Designing a nanobody against an acetyltransferase

The nanobody covered a largely nonpolar helical face near the N-terminus of the target, an acetyltransferase, along with a neighbouring strand and loops bearing acidic side chains.

Target sequence: MNIRLANKNDAAVLVAIYAPYVEKTAITFEYDVPSMEEFSGRIEKTLERYPYLVAEEEGVILGYAYASTYYGREAYNWAVELSVYVADENRGRGIGKQLYDKLEEILEQQGFVHFLACIALPNDASISFHKKRGYQQVAHFPKIGYKFGCWYDTVWLQKSLDKPARPIKLFKDMNVESEW

Starting nanobody: QVQLVESGGGLVQAGGSLRLSCAASGNISNSLLEGWYRQTPGSQRELVATILTLPSSNAGNTNYVDSVKGRFTISGDNAKNTVYLQMSSLKPEDTAVYYCNLLLLGDSGVGGKYYWGQGTQVTVSS

Predicted complex (target, then binder):
Amino acid sequence: MNIRLANKNDAAVLVAIYAPYVEKTAITFEYDVPSMEEFSGRIEKTLERYPYLVAEEEGVILGYAYASTYYGREAYNWAVELSVYVADENRGRGIGKQLYDKLEEILEQQGFVHFLACIALPNDASISFHKKRGYQQVAHFPKIGYKFGCWYDTVWLQKSLDKPARPIKLFKDMNVESEW
Amino acid sequence: QVQLVESGGGLVQAGGSLRLSCAASGNISNSLLEGWYRQTPGSQRELVATILTLPSSNAGNTNYVDSVKGRFTISGDNAKNTVYLQMSSLKPEDTAVYYCNLLLLGDSGVGGKYYWGQGTQVTVSS
Repeated sequence: MNIRLANKNDAAVLVAIYAPYVEKTAITFEYDVPSMEEFSGRIEKTLERYPYLVAEEEGVILGYAYASTYYGREAYNWAVELSVYVADENRGRGIGKQLYDKLEEILEQQGFVHFLACIALPNDASISFHKKRGYQQVAHFPKIGYKFGCWYDTVWLQKSLDKPARPIKLFKDMNVESEW
Repeated sequence: QVQLVESGGGLVQAGGSLRLSCAASGNISNSLLEGWYRQTPGSQRELVATILTLPSSNAGNTNYVDSVKGRFTISGDNAKNTVYLQMSSLKPEDTAVYYCNLLLLGDSGVGGKYYWGQGTQVTVSS
């Protein structure tokens, strides 16, 4: 298994992985599956500031992970939200773990200090995954999201590095060519 | 249980055409993505072409690797549970084993699971 940067040509496969989460779960609060073209644009835009990673084996994408803005005000510049989606339920392969290991490594090098995950309840698997990685629950928003005619709680899990605030490097400005 | 069987491979002269077929047995109503990959000895499988099947708002959208754009066409026939790859203007560089692939919705309702055919050899002579 290999972890690499996503690119716009991955959009069809990533849309296919994402679609059941949109249509059949509250794991994402998005209502409609984006078009292949819209998803491609999301990948390219994300890569300006944040890593967007795929896990690949024998040319087949098994899952993906990316980071995104937590909130726009400058005081939040050192916080970042992480997301992961997996295509194959291969137990014991650690697809999510390998994606997150690389994602967190890059984000730390960029200068981010606070890693956040927003998890709609119920989702014991995601909560357990993040807690094993050193994330702790820091917030609970009762009935904050509406989907499928139901209200859903979210929890926020946070992992903070013991690092001072440093200037943030945009992902596009990192020397990724020597690393990838 | 889903099984995929490719057919239509063979030997063809450069500039020729072939049509690959992938017949699926079993229930593929949960198919998310249908695709063709190819592999040469010593290399990883390469994605060649995909067609989205779910959700219906994206159904029929296709994607191709740059080296085959304008020469290959992926299509599906839901009535026959079959995916096709029409290959035209074949080049010696297209010589590979071609694999059919389906990504289906998993039993848990998320994650998806890949299914593969056995592969069919395409050989393009110069």

Residues are numbered sequentially along each chain, not by an antibody scheme, and all substitutions were in the binder. Structures and outcomes were computed rather than measured, each effect coming from a comparison of how predicted interfaces scored. Every candidate was built on the best design so far, the incumbent, and judged against it.

The first candidate carried G109Y, G111L, G112K and K113M in CDR3 and scored far below the starting design. G111 had made a backbone hydrogen bond with target D88, while G109 and G112 grazed the surface. No reliable pose emerged, perhaps because larger side chains restricted the glycine-rich loop.

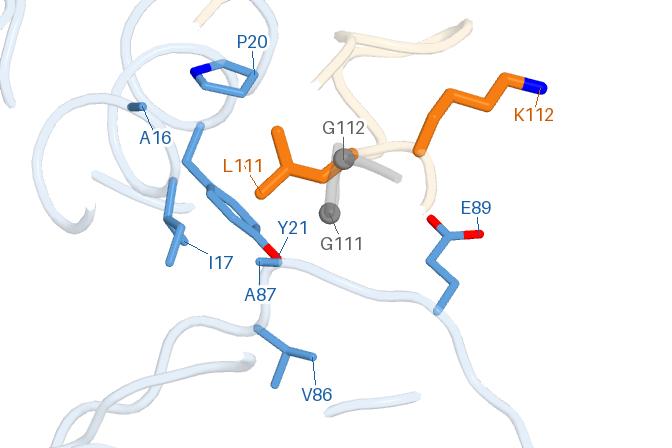
G111L and G112K overlaid on the incumbent's pose, with old side chains gray, new ones orange, and target residues including I17, P20 and A87 blue. The close-ups each come from a single predicted structure, whose polar contacts are dashed; only those that persist from model to model count as bonds in the text.

With L32W, P55Y, G111I and Y114K, predicted affinity decreased sharply. In CDR1, L32 had rested on target P20, and in CDR3, Y114 had lain against target V60 while hydrogen-bonding to the backbone of target I61. The candidate could not be placed confidently, leaving the cause unclear.

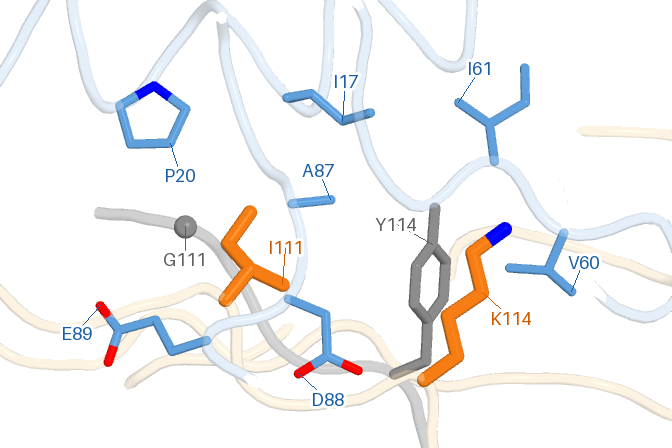
G111I and Y114K overlaid on the incumbent's pose near target V60, I61 and D88.

L32N, V110P and G111D together were expected to hurt greatly. The binding geometry became uncertain, so new contacts could not be read. Aspartate at binder position 111 may have been repelled by target D88 and E89, although neutral replacements there had also appeared in poor candidates.

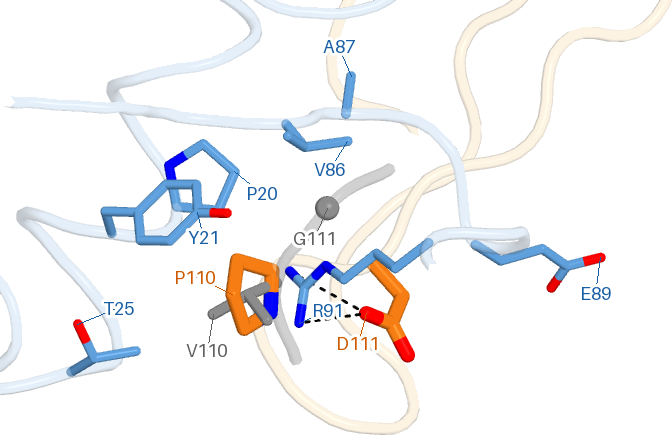
V110P and G111D near target P20, Y21 and E89.

The combination of T50V, G111S, G112L and Y114V was inferior by the score. L112 gained packing against target I17 and A87 and a backbone hydrogen bond with the latter, while V50 in CDR2 met target A12. However, the hydrogen bonds from binder positions 111 and 114 to target D88 and I61 disappeared, which may have outweighed those gains.

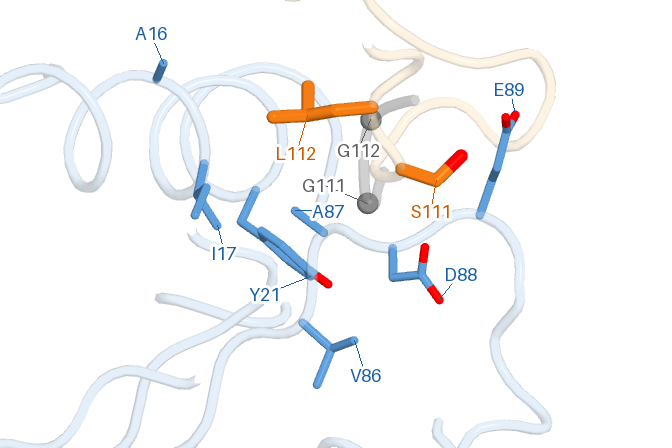
G112L and G111S near target I17, A87, D88 and E89.

P55G, L105A and G112V increased predicted affinity, and this candidate became the incumbent. Where glycine had only brushed the surface, V112 packed against target I17 and A87 and formed a backbone hydrogen bond with A87. G55 in CDR2 gave up target E23 and V33, and A105 in CDR3 drew back from target P20 and K24, while binder L54 settled onto target A16 and V33. A new nonpolar anchor and a rearranged CDR2 were both plausible contributors.

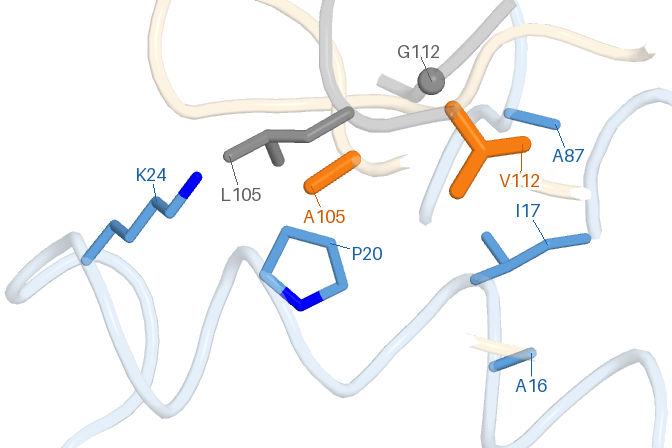
G112V and L105A near target I17, P20, K24 and A87.

A candidate with T50Y, G106W and S108N scored far below this incumbent. Y50 reached target A12 and M36, W106 reached target E89, and N108 made no lasting contact. Binder framework residue Q44 lost its hydrogen bond to target G59, suggesting that the added bulk shifted the nanobody.

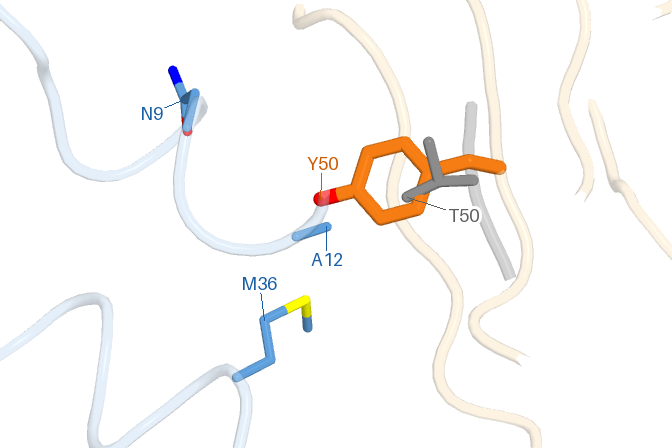
T50Y near target N9, A12 and M36.

N58D, G106R and K113Y left predicted affinity about the same and were not kept. R106 formed a salt bridge with target D88. In CDR2, however, D58 lacked the asparagine's hydrogen bond to target P34, and L52 and L54 lost some packing on the helix, so gains and losses may have cancelled.

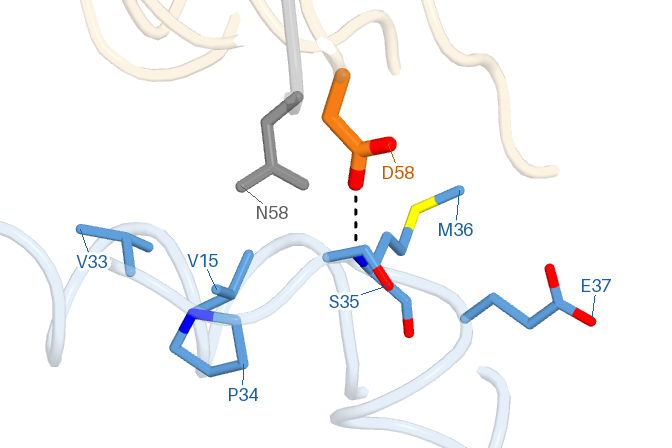
N58D near target P34, S35 and M36.

Combining N58H, G106N and Y114L gave a design far inferior by the score. N58 and Y114 had both hydrogen-bonded to the target backbone, which a leucine side chain cannot do. Without a dependable pose, that explanation remained tentative.

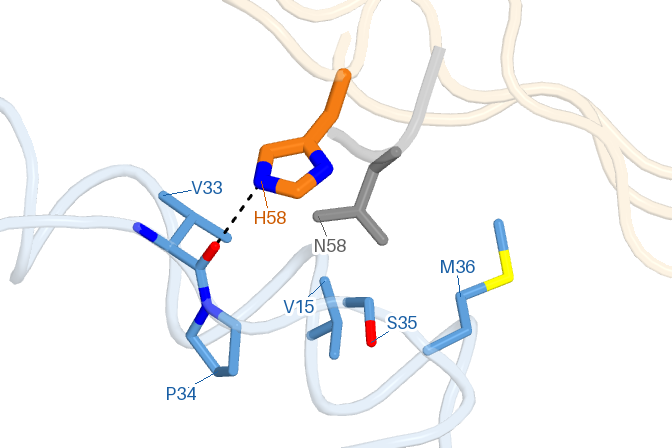
N58H near target V33, P34, S35 and M36.

S31I and A105R were expected to help, and both entered the incumbent. I31 in CDR1, like the serine before it, made no stable contact. R105 formed a salt bridge with target E23, where alanine had merely skimmed target P20 and K24. Charge pairing was the likelier explanation, though neither substitution was tried alone.

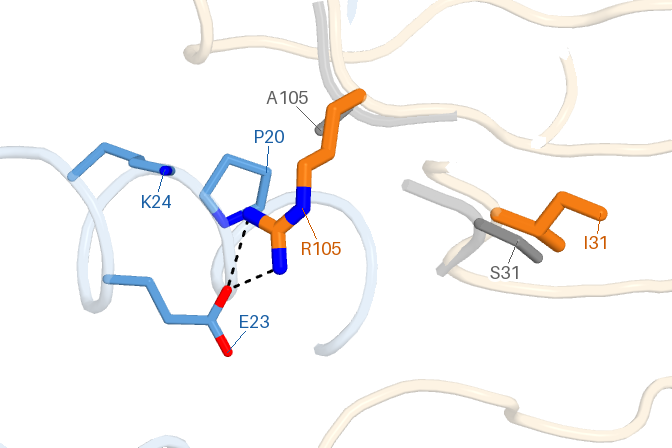
A105R and S31I with target P20, E23 and K24.

With L33W and Y114F, the design scored far lower and had no trustworthy pose. L33 in CDR1 had fitted against target A12, V13 and A16, where tryptophan may have been too large. Phenylalanine kept the ring of Y114 but lacked the hydroxyl available to bond with target I61.

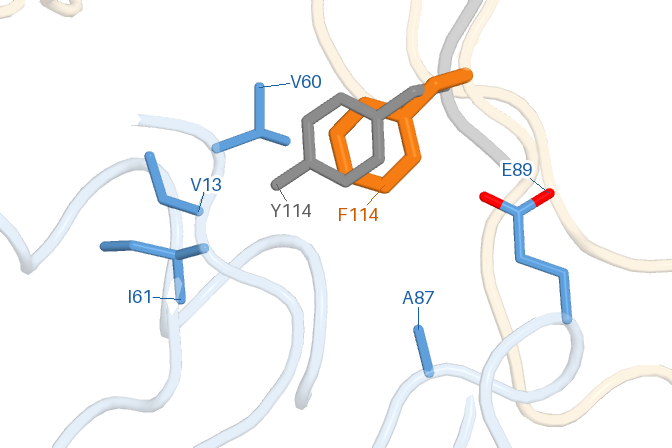
Y114F near target V13, V60 and I61.

L54M, V110I and Y114L decreased predicted affinity steeply. M54 traded target V33 for V15, and I110 gained packing on target Y21 and T25. L114 still touched target V60, but the bond to target I61 was gone and binder V112 came off target I17, suggesting a loosened CDR3.

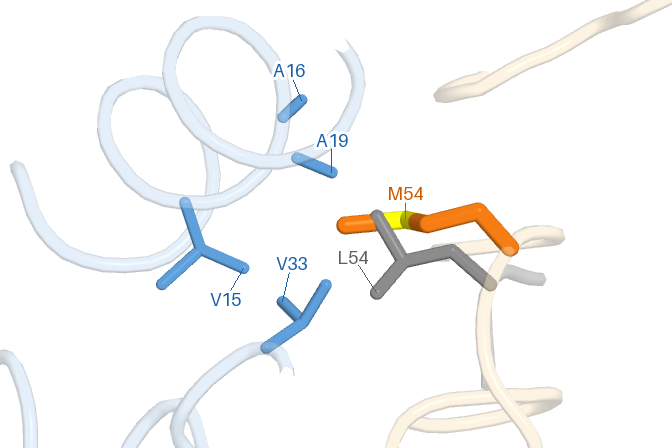
L54M near target V15, A16, A19 and V33.

The candidate bearing L54V, S57N and V110K scored level with the incumbent, which stayed. K110 lay against target Y21 and T25, and N57 against target S35. The shorter V54 kept target A19 but released A16 and V33, possibly offsetting those gains.

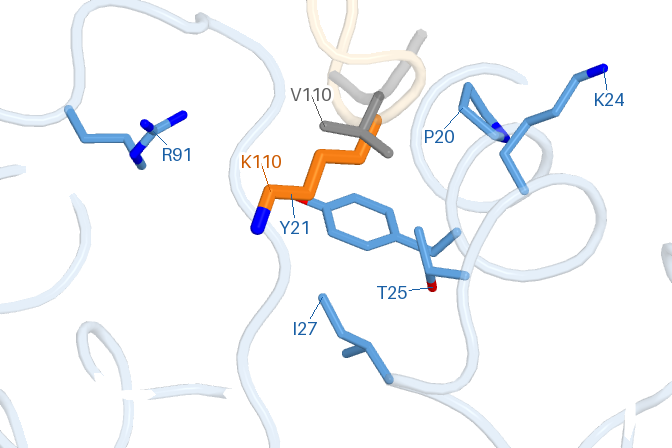
V110K near target P20, Y21 and T25.

L54V, R105A, S108T and V110P scored above the incumbent and were carried forward. P110 packed against target P20, Y21 and T25, where valine had made only glancing contact. The increase came despite the loss of R105's salt bridge to target E23 and S108's hydrogen bond to target E89, and V54 again kept only target A19. Proline may have supplied a compact nonpolar surface and stiffened the loop, but its earlier failure alongside L32N and G111D showed that context mattered.

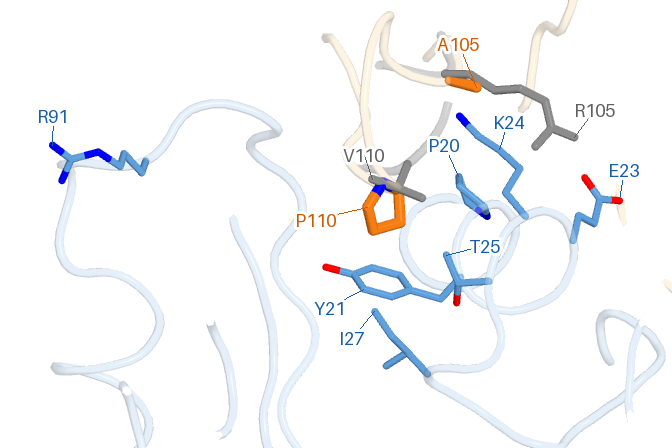
V110P and R105A near target P20, Y21, E23 and T25.

Together, L52Y, S57N, T108N and V112R were expected to hurt badly. L52 had nestled among target A12, V15, A16 and M36, and V112 among target I17, P20 and A87. These nonpolar sites probably had little room for tyrosine or a charged arginine, though the new pose was too uncertain to tell.

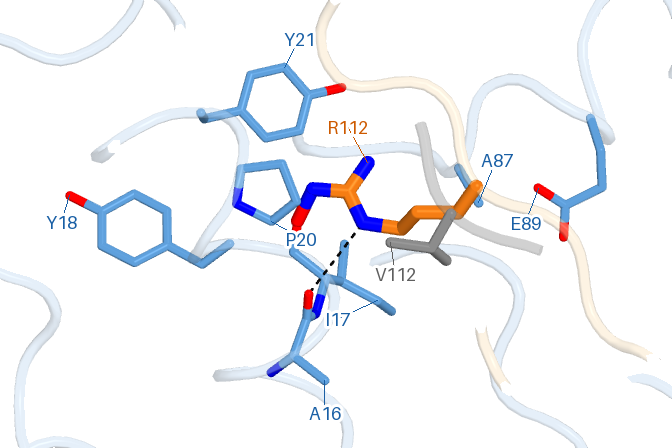
V112R near target I17, P20 and A87.

After P110L, G111N, V112A and Y114K, predicted affinity decreased greatly. A112 kept the backbone bond with target A87 but lost valine's packing. L110 no longer covered target P20, and K114 lost the bond to target I61, so CDR3 appeared to loosen in several places.

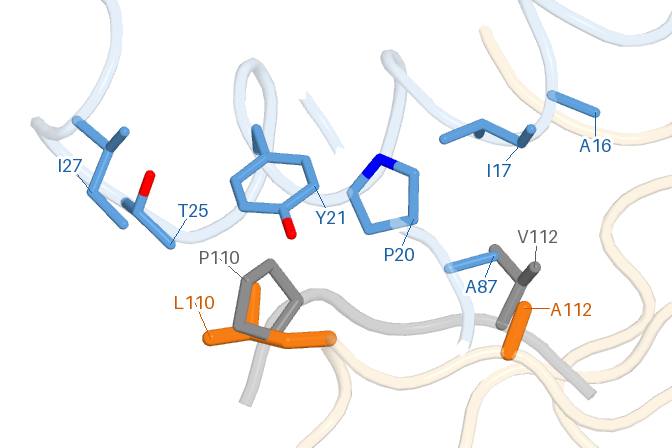
P110L and V112A near target I17, P20, Y21 and A87.

T108S and K113Y made little difference to the score and were not adopted. Binder position 108 stayed out of steady contact. Y113 preserved packing on target E89 and exchanged lysine's salt bridge there for a hydrogen bond to target D88, apparently an even trade.

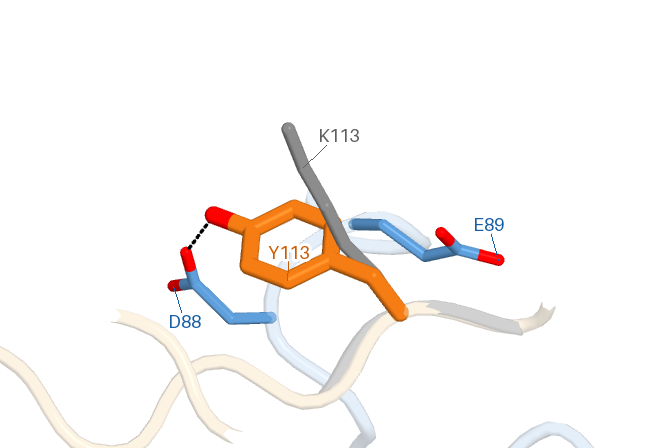
K113Y near target D88 and E89.

P110V, V112I and Y114H proved inferior by the score. H114 preserved tyrosine's contacts, but V110 lost target T25, and I112 kept only target I17, giving up P20 and A87, including the backbone bond. The slightly larger isoleucine may have fitted the site less well.

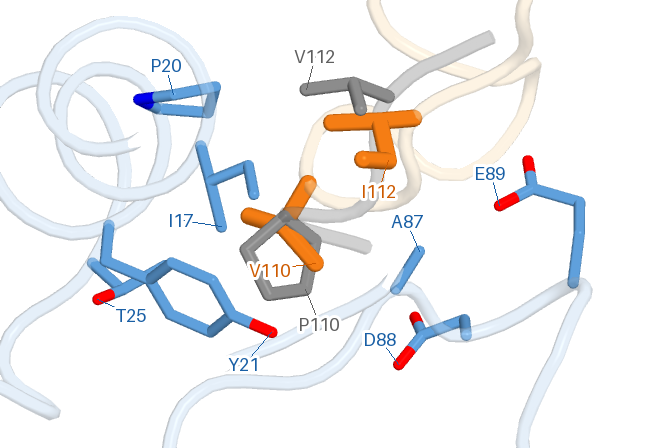
V112I and P110V near target I17, P20, T25 and A87.

The pair G55F and A105E scored below the incumbent. F55 gained packing on target A19, E23 and V33. E105 formed a salt bridge with target K24 but sat close to the like charge of target E23, and binder V112 lost contact with target P20. Repulsion or displacement could each have contributed.

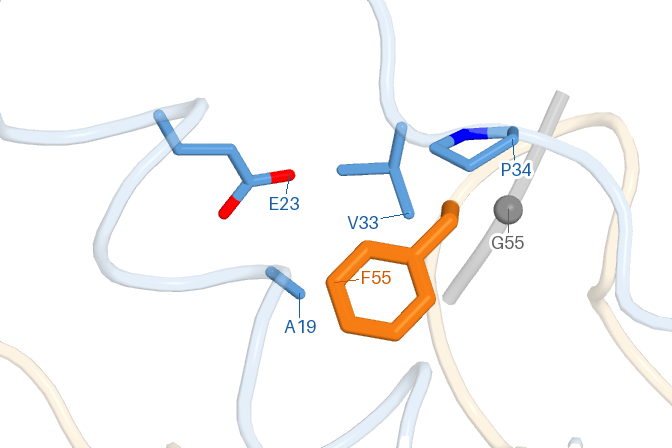
G55F near target A19, E23 and V33.

The best design overall thus carried S31I, L54V, P55G, L105A, S108T, V110P and G112V. It scored far above the start and had a confidently predicted interface.

Final nanobody: QVQLVESGGGLVQAGGSLRLSCAASGNISNILLEGWYRQTPGSQRELVATILTVGSSNAGNTNYVDSVKGRFTISGDNAKNTVYLQMSSLKPEDTAVYYCNLLLAGDTGPGVKYYWGQGTQVTVSS

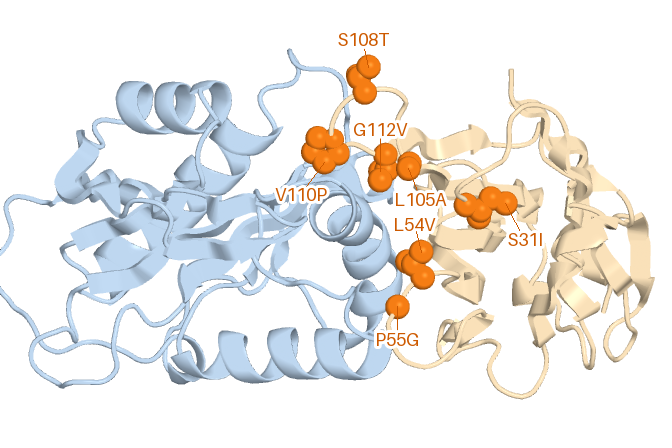
The final complex, with the target pale blue, the binder pale orange, and side chains that differ from the start as orange spheres.

The predictions favored modestly sized nonpolar side chains across the target's helical face: binder L32, L33, L52 and V54 along the stretch from target A12 to P20, and proline at binder position 110 against target P20, Y21 and T25. They favored valine at binder position 112, packed on target I17 and A87 with its backbone bonded to A87, and tyrosine at 114, combining packing on target V60 with a hydrogen bond to I61. Binder framework residues Q44, R45, N63 and W116 extended the interface, and either lysine or tyrosine at binder position 113 suited the target's acidic loop.

The predictions disfavored candidates that replaced binder G111 or Y114, put large aromatics at binder positions 33, 50 or 52, placed a charge at 112, or brought an acid near target E23. Because substitutions always came in groups, these preferences remained inferences, but extra contacts at the rim repeatedly failed to raise predicted affinity when existing packing or bonds to the target backbone were lost.